Target: a metal-sensing transcriptional repressor from Eggerthellaceae.

Target sequence: MASDGPLTDEKATATDDGARATEGGARDGAACPCRHKETPRDEELQADLQKRLNRVIGQLGGVKAMLDDNRYCGDVLVQLAAAESAVRSISSKLLQNHLETCVVEQIQRGNVEVVDEVMQLMRKFSR

Starting minibinder sequence: MTAEELRELFEELMELRRSGMSKEDFKDEVKRRLRRRGVSPSELATIAARLVPMWENDGDEAAVEAVLDAIRGAR

Predicted complex (target, then binder):
């Protein structure tokens, strides 16, 4: 079964964008100008984000182990709070970078609509 | 704006946010101060980025939203 255990949770993710979704042609073309970056993210930031994500994964693995060990719920909640804080820090760094790069570039090109997208993203995290 | 002016503005916004005014009054005041200083839309995006830690640390998005709203109102 796990002969090559890289349980990398393969990601059926790589669905090739799928459907040439022409559902509205230009609509699709203008849905999100920042869906894939054309220029690579800064290498130091990329490495930092990956390192932070790996740490969060380890923290959550620890939470799973605590649950399997029937640990006191208060202790589990403290660990979950630490993981939440770490995720929030990652989101903050991504948002800062997005504002400083993609958003500035879009505004300089006259596309101030990008601001509405950012505000909607923020609402998703501020609940 | 000079770097020093940006820092002063950032500190003003932080103090204003802690003054106890409502979120809506805060947003209106921020827009007025930014217009008075003639901050360009690109500078506003940069200021918003510097305010993200308030959102991160306090869960308070008002300062970032106020600056972003100022970009929209510059039309």
């Amino acid at each position: 079964m796990a002969s090559d255990g890289p349980l990398t949770d393969e990601k059926a993710t790589a669905t090739d964008d799928g459907a040439r979704a022409t559902e509205g042609g230009a609509r699709d073309g203008a849905a999100c100008p920042c869906r894939h970056k054309e220029t690579p993210r800064d290498e130091e930031l990329q490495a930092d984000l990956q390192k932070r994500l790996n740490r969060v994964i380890g923290q959550l693995g620890g939470v799973k182990a605590m649950l399997d060990d029937n640990r006191y719920c208060g202790d589990v909640l403290v660990q979950l709070a630490a993981a939440e804080s770490a995720v929030r820090s990652i989101s903050s760094k991504l948002l800062q970078n997005h504002l400083e790069t993609c958003v500035v570039e879009q505004i300089q090109r006259g596309n101030v609509e990008v601001v509405d997208e950012v505000m909607q993203l923020m609402r998703k995290f501020s609940r | 704006m000079t770097a020093e002016e940006l820092r002063e503005l950032f500190e003003e916004l932080m103090e204003l946010r802690r003054s106890g005014m409502s979120k809506e009054d805060f947003k209106d005041e921020v827009k007025r101060r930014l217009r008075r200083r003639g901050v360009s839309p690109s500078e506003l995006a940069t200021i918003a980025a510097r305010l993200v830690p308030m959102w991160e640390n306090d869960g308070d998005e008002a300062a970032v939203e106020a600056v972003l709203d100022a970009i929209r109102g510059a039309r």

All structures and binding outcomes were computed, not measured.

## Step 1: R72D

Against the running best, the starting design, R72D was predicted to give a poorer binder. On binder helix 4, R72 had lain against target V115 and M119 and formed a salt bridge with target D116. The variant could not be placed confidently, perhaps because aspartate shortened the side chain and faced D116 with a like charge. R72 was kept.

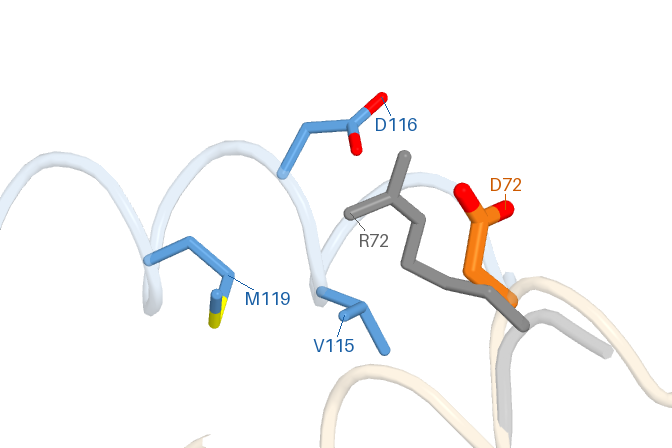
R72D, with the old side chain in gray, the new one in orange, and target V115, D116 and M119 in blue. These views use one predicted model apiece and draw its polar contacts as dashes; the text follows the consensus of the predictions, so the two can differ.

## Step 2: E56D and V64K

Introducing E56D and V64K decreased the predicted affinity. E56, on binder helix 3, had touched target S89 and S92, while V64, on helix 4, had met target M122. No reliable pose emerged. Reduced reach at 56 or a charge beside the nonpolar methionine could have been responsible, and both mutations were dropped.

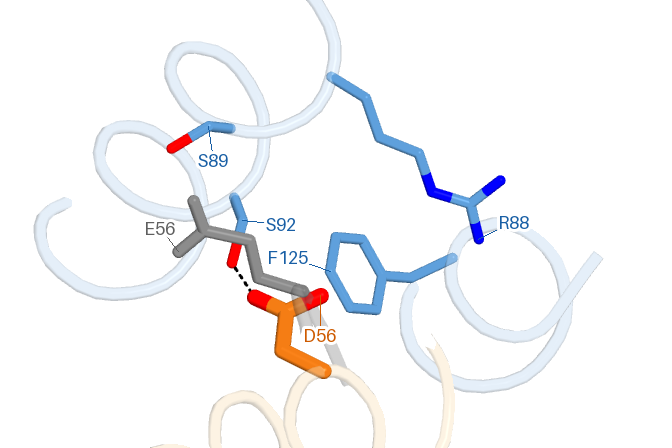
E56D, with target R88, S89, S92 and F125.

## Step 3: W55L and R72F

Modelling suggested that W55L with R72F might render the binder less potent than the running best. W55, on binder helix 3, had rested against target S91, S92, L95 and F125 and hydrogen-bonded to S126. Leucine could not supply that bond, nor phenylalanine the salt bridge to target D116. The variant's placement was uncertain, neither loss could be singled out, and the pair was discarded.

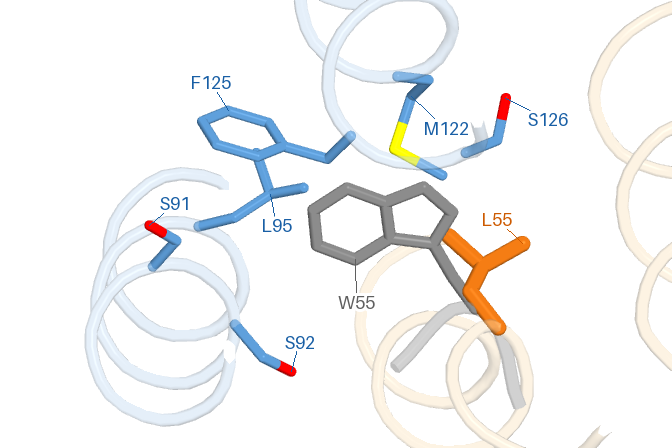
W55L, with target S91, S92, L95, F125 and S126.

## Step 4: V52H and L68W

Given V52H and L68W, the variant was expected to fall short of the running best in binding. V52, on binder helix 3, had sat against target S92, L95 and Q96, and L68, on helix 4, against target V115 and M119. Bulkier rings may have crowded these sites, though there was no dependable structure to confirm it. Neither mutation was kept.

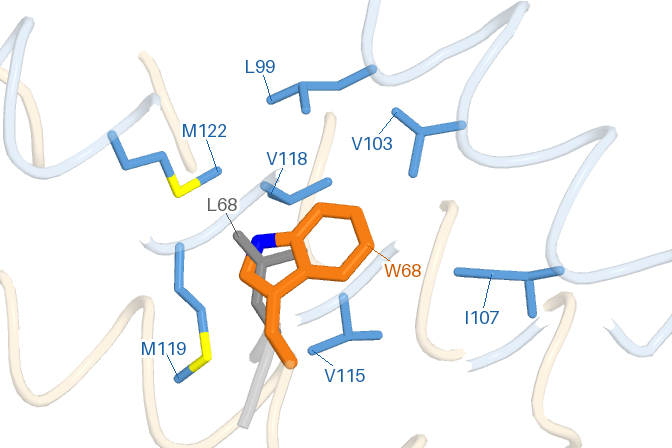
L68W, with target residues including L99, V115, V118 and M119.

## Step 5: A45V and A49L

With A45V and A49L, computed binding came out weaker than for the running best. On binder helix 3, A45 had only grazed target L99, V103, V104 and I107, whereas A49 already lay against target L99 and E100. Position 49 may therefore have had less room to grow, but the mutations came together and gave no trustworthy pose. The starting design stood.

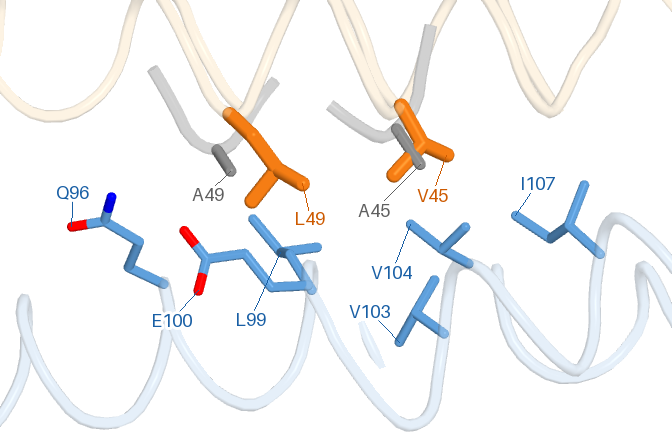
A49L and A45V, with target L99, E100, V103, V104 and I107.

## Step 6: T46L

The T46L variant outperformed the running best in predicted binding. T46, on binder helix 3, had scarcely reached target V104, while leucine settled against both V104 and E100. The longer, nonpolar side chain probably covered the valine and the carbon stem of the glutamate more fully. T46L was carried forward.

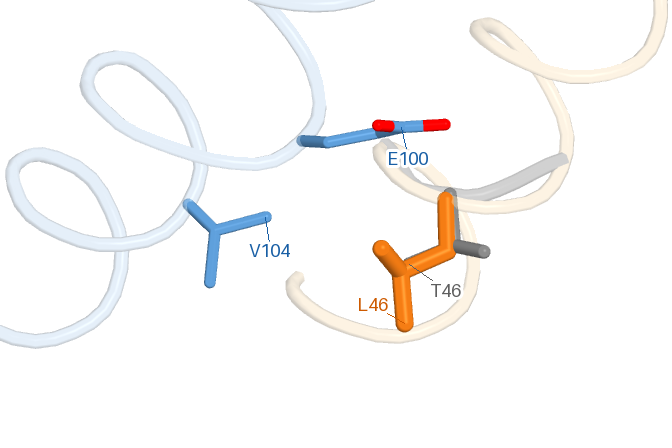
T46L, with target E100 and V104.

## Step 7: P41K and E61Y

Against the running best, P41K with E61Y was predicted to make a far better binder. On binder helix 3, P41 had just brushed target I107, whereas K41 lay against I107 and V112, presumably through its long carbon chain. In the binder's loop, E61 had touched target M122. Y61 kept that contact, added target F125 and S126, and hydrogen-bonded to S92. A ring tipped with a hydroxyl plausibly suited this mixed surface better than a carboxylate.

Elsewhere, binder E65 gained a hydrogen bond to target S126, and binder L68 reached target L99. Binder L46 lost target E100, and binder W55 lost target L95 and F125. The improvement could not be divided between the mutations, and both were kept.

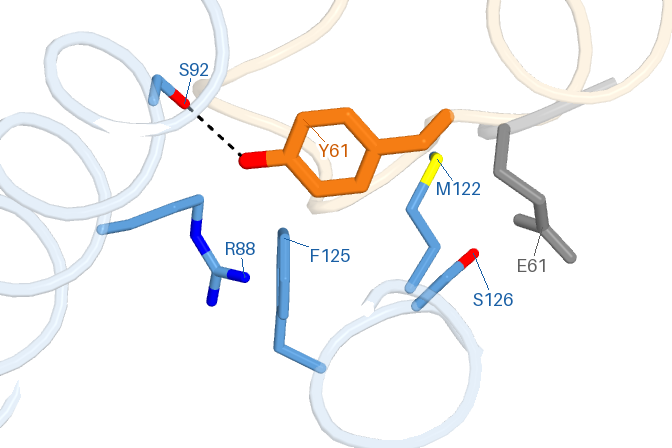
E61Y, with target R88, S92, M122, F125 and S126.

## Step 8: A45V and D69E

Introducing A45V and D69E increased the predicted affinity. Binder A45 had by now been resting on target V104, and valine extended the contact to L99, V103 and I107, apparently filling out a hydrophobic patch. On binder helix 4, D69 had lacked a steady partner, while the longer E69 reached target M119. Binder D58 also gained a backbone hydrogen bond to target R127.

Both mutations were kept, their separate contributions unknown. In hindsight A49L looked the likelier problem in step 5, although the surrounding design had since changed.

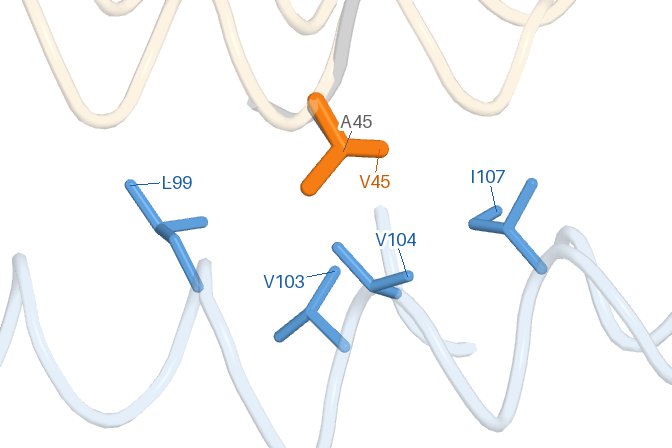
A45V, with target L99, V103, V104 and I107.

## Step 9: S42V and W55L

The prediction was that S42V with W55L might render the binder more potent than the running best. On binder helix 3, S42 had skimmed target I107 and Q108, and valine added only a faint touch on V104. Binder W55 no longer had a steady target contact, and L55 made none either. Binder V52 lost target Q96, and binder Y61 lost target F125. The contacts did not explain the gain, but both mutations joined the running best.

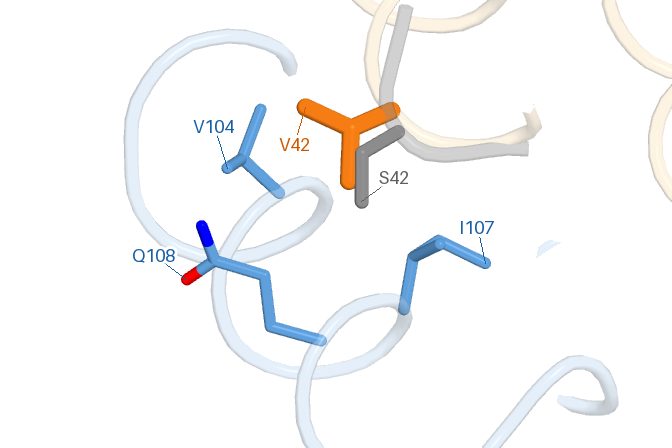
S42V, with target V104, I107 and Q108.

## Step 10: V42S and V45I

Given V42S and V45I, the variant was expected to fall far short of the running best in binding. Restoring serine at binder position 42 removed the light touch on target V104. Binder I45 kept target L99, V103 and V104 but lost I107. Isoleucine may have fitted the patch less neatly than valine, though such small changes hardly accounted for the size of the drop. Both valines stayed.

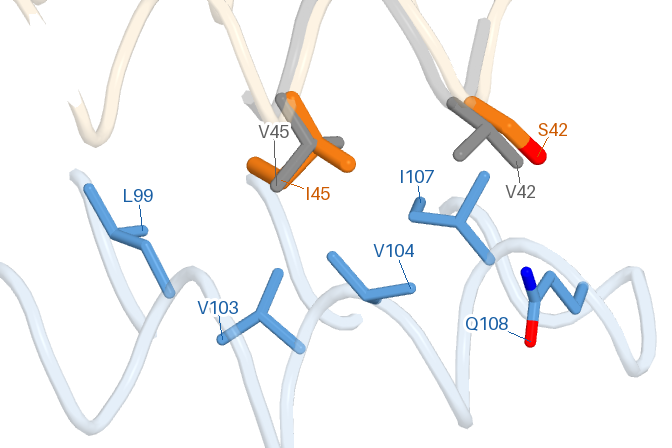
V45I and V42S, with target L99, V103, V104, I107 and Q108.

## Step 11: P53A and E65D

With P53A and E65D, modelled binding came out far weaker than for the running best. P53, on binder helix 3, had leaned on target Q96, and E65, on helix 4, on target M119. Neither replacement held a steady contact, possibly because each was too small. The pose shifted, separating binder K41 from target V112 and binder E56 from its packing against target R88. The backbone hydrogen bond from binder A49 to target Q96 also disappeared. The pair was dropped.

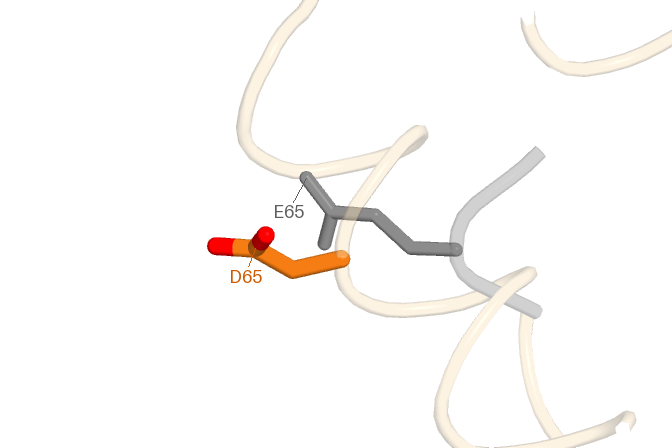
E65D, with the old binder laid onto the new pose and no target residue near enough to draw.

## Step 12: V45L and E56H

The variant carrying V45L and E56H greatly underperformed the running best in predicted binding. Binder L45 touched the same target residues as valine had. Binder E56 had lain against target R88, S89 and S92, with a backbone hydrogen bond to R88 and a hydrogen bond to S92. Histidine still touched R88 and S92 but made neither bond.

The hydrogen bonds from binder A49 to target Q96 and from binder Y61 to target S92 were also lost. Binder L46 traded target V104 for E100, and binder V42 gained target Q108. Disrupted polar contacts were a plausible cause, although leucine's shape may also have mattered. Neither mutation was kept.

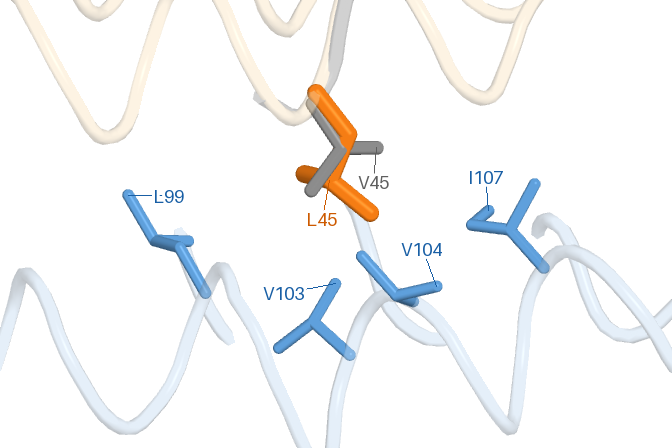
V45L, with target L99, V103, V104 and I107.

## Step 13: V45W and V52T

Against the running best, V45W with V52T was predicted to leave a far poorer binder. No convincing pose was found. Tryptophan may have been too large for the patch that binder V45 had occupied, while threonine brought a hydroxyl to where binder V52 had met target S92 and L95. Either could have hurt, and both were discarded.

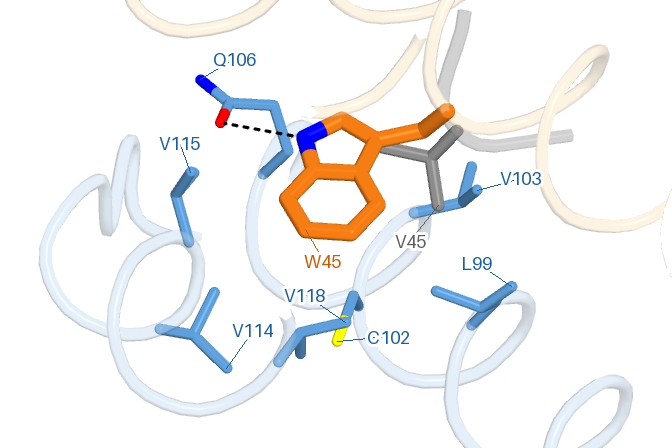
V45W, with target residues including L99, V103, V115 and V118.

## Step 14: E56Y

Introducing E56Y sharply decreased the predicted affinity. The tyrosine lay against target S91, S92, M122 and F125, without the hydrogen bonds that binder E56 had made to R88 and S92. Binder P53 gained contact and a backbone hydrogen bond with target S92, and binder V42 reached target Q108. However, binder V45 lost target L99, binder V52 lost target S92, and binder A49 lost its bond to target Q96.

This single mutation isolated the preference at 56: aromatic contact apparently could not replace glutamate's polar fit beside an arginine and serines. E56 was retained.

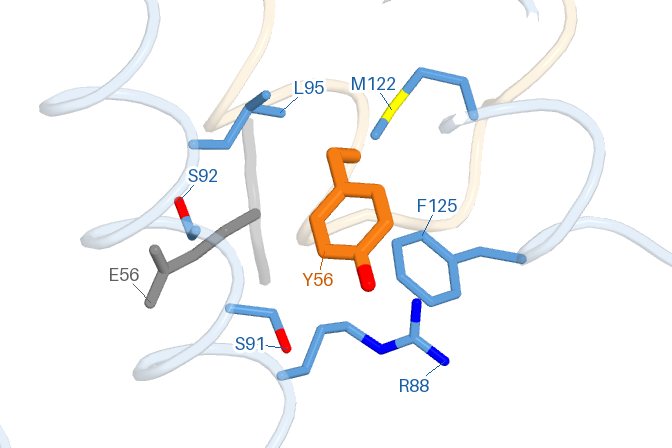
E56Y, with the old binder laid onto the new pose and target R88, S91, S92, M122 and F125 nearby.

## Step 15: V45K and L46A

Modelling indicated that V45K with L46A might render the binder far less potent than the running best. The variant could not be positioned reliably. Lysine would have brought a charge to hydrophobic target L99, V103, V104 and I107, and alanine probably lacked leucine's reach to V104. Both mutations were rejected.

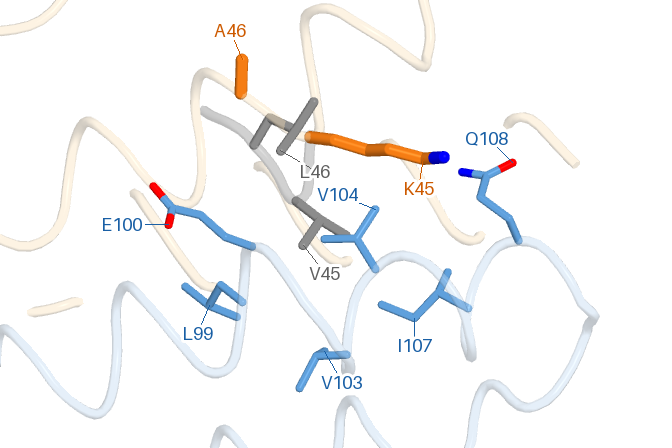
V45K and L46A, with target L99, E100, V103, V104 and I107.

## Step 16: V64S

Given V64S, the variant was expected to fall far below the running best in binding. Binder V64 had rested on target M122, and the serine variant had no well-defined pose. A small polar side chain probably could not sustain that nonpolar contact, a reading consistent with the lysine tried in step 2. V64 stayed.

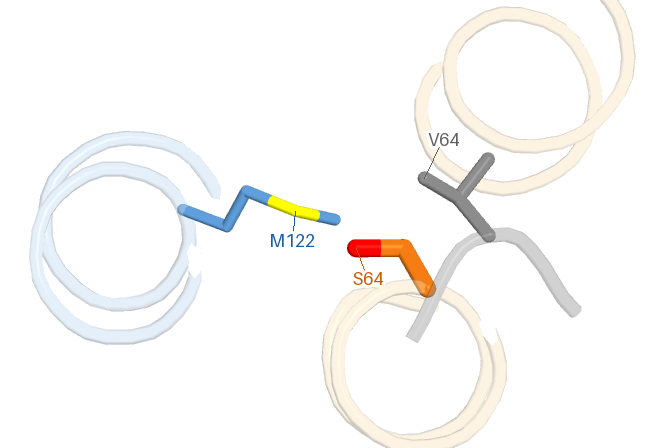
V64S, laid onto the earlier design's pose, with target M122.

## The overall best

The design from step 9 was the overall best and was predicted to bind far better than the start. It carried P41K, S42V, A45V, T46L, W55L, E61Y and D69E.

Final sequence: MTAEELRELFEELMELRRSGMSKEDFKDEVKRRLRRRGVSKVELVLIAARLVPMLENDGDYAAVEAVLEAIRGAR

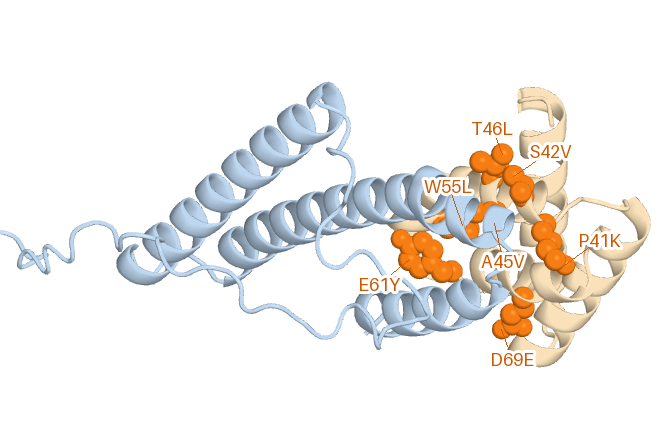
The final complex, with the target in pale blue, the binder in pale orange, and side chains that differ from the start as orange spheres.

## What the predictions favored

Along binder helix 3, the predictions favored well-sized nonpolar side chains: valine at 45 against target L99, V103, V104 and I107, leucine at 46 against V104, and the compact A49 and V52 beside target L99 and L95 respectively. Binder K41 extended this surface to target I107 and V112, and binder P53 met target Q96.

Around target R88 and S92, they favored hydrogen-bonding partners: glutamate at binder position 56 and tyrosine at 61, the latter introduced only alongside K41. On binder helix 4, nonpolar V64, L68 and I71 covered target M122, M119, V118 and V115. Binder E65 and E69 reached target M119, and binder R72 paired with target D116.

The clearest things to avoid, each tested alone, were aspartate at 72, tyrosine at 56 and serine at 64. Paired mutations also argued, less directly, against anything larger than valine at 45, extra bulk at 49 or 68, polar replacements at 52, and shorter side chains at 46, 53, 56 or 65.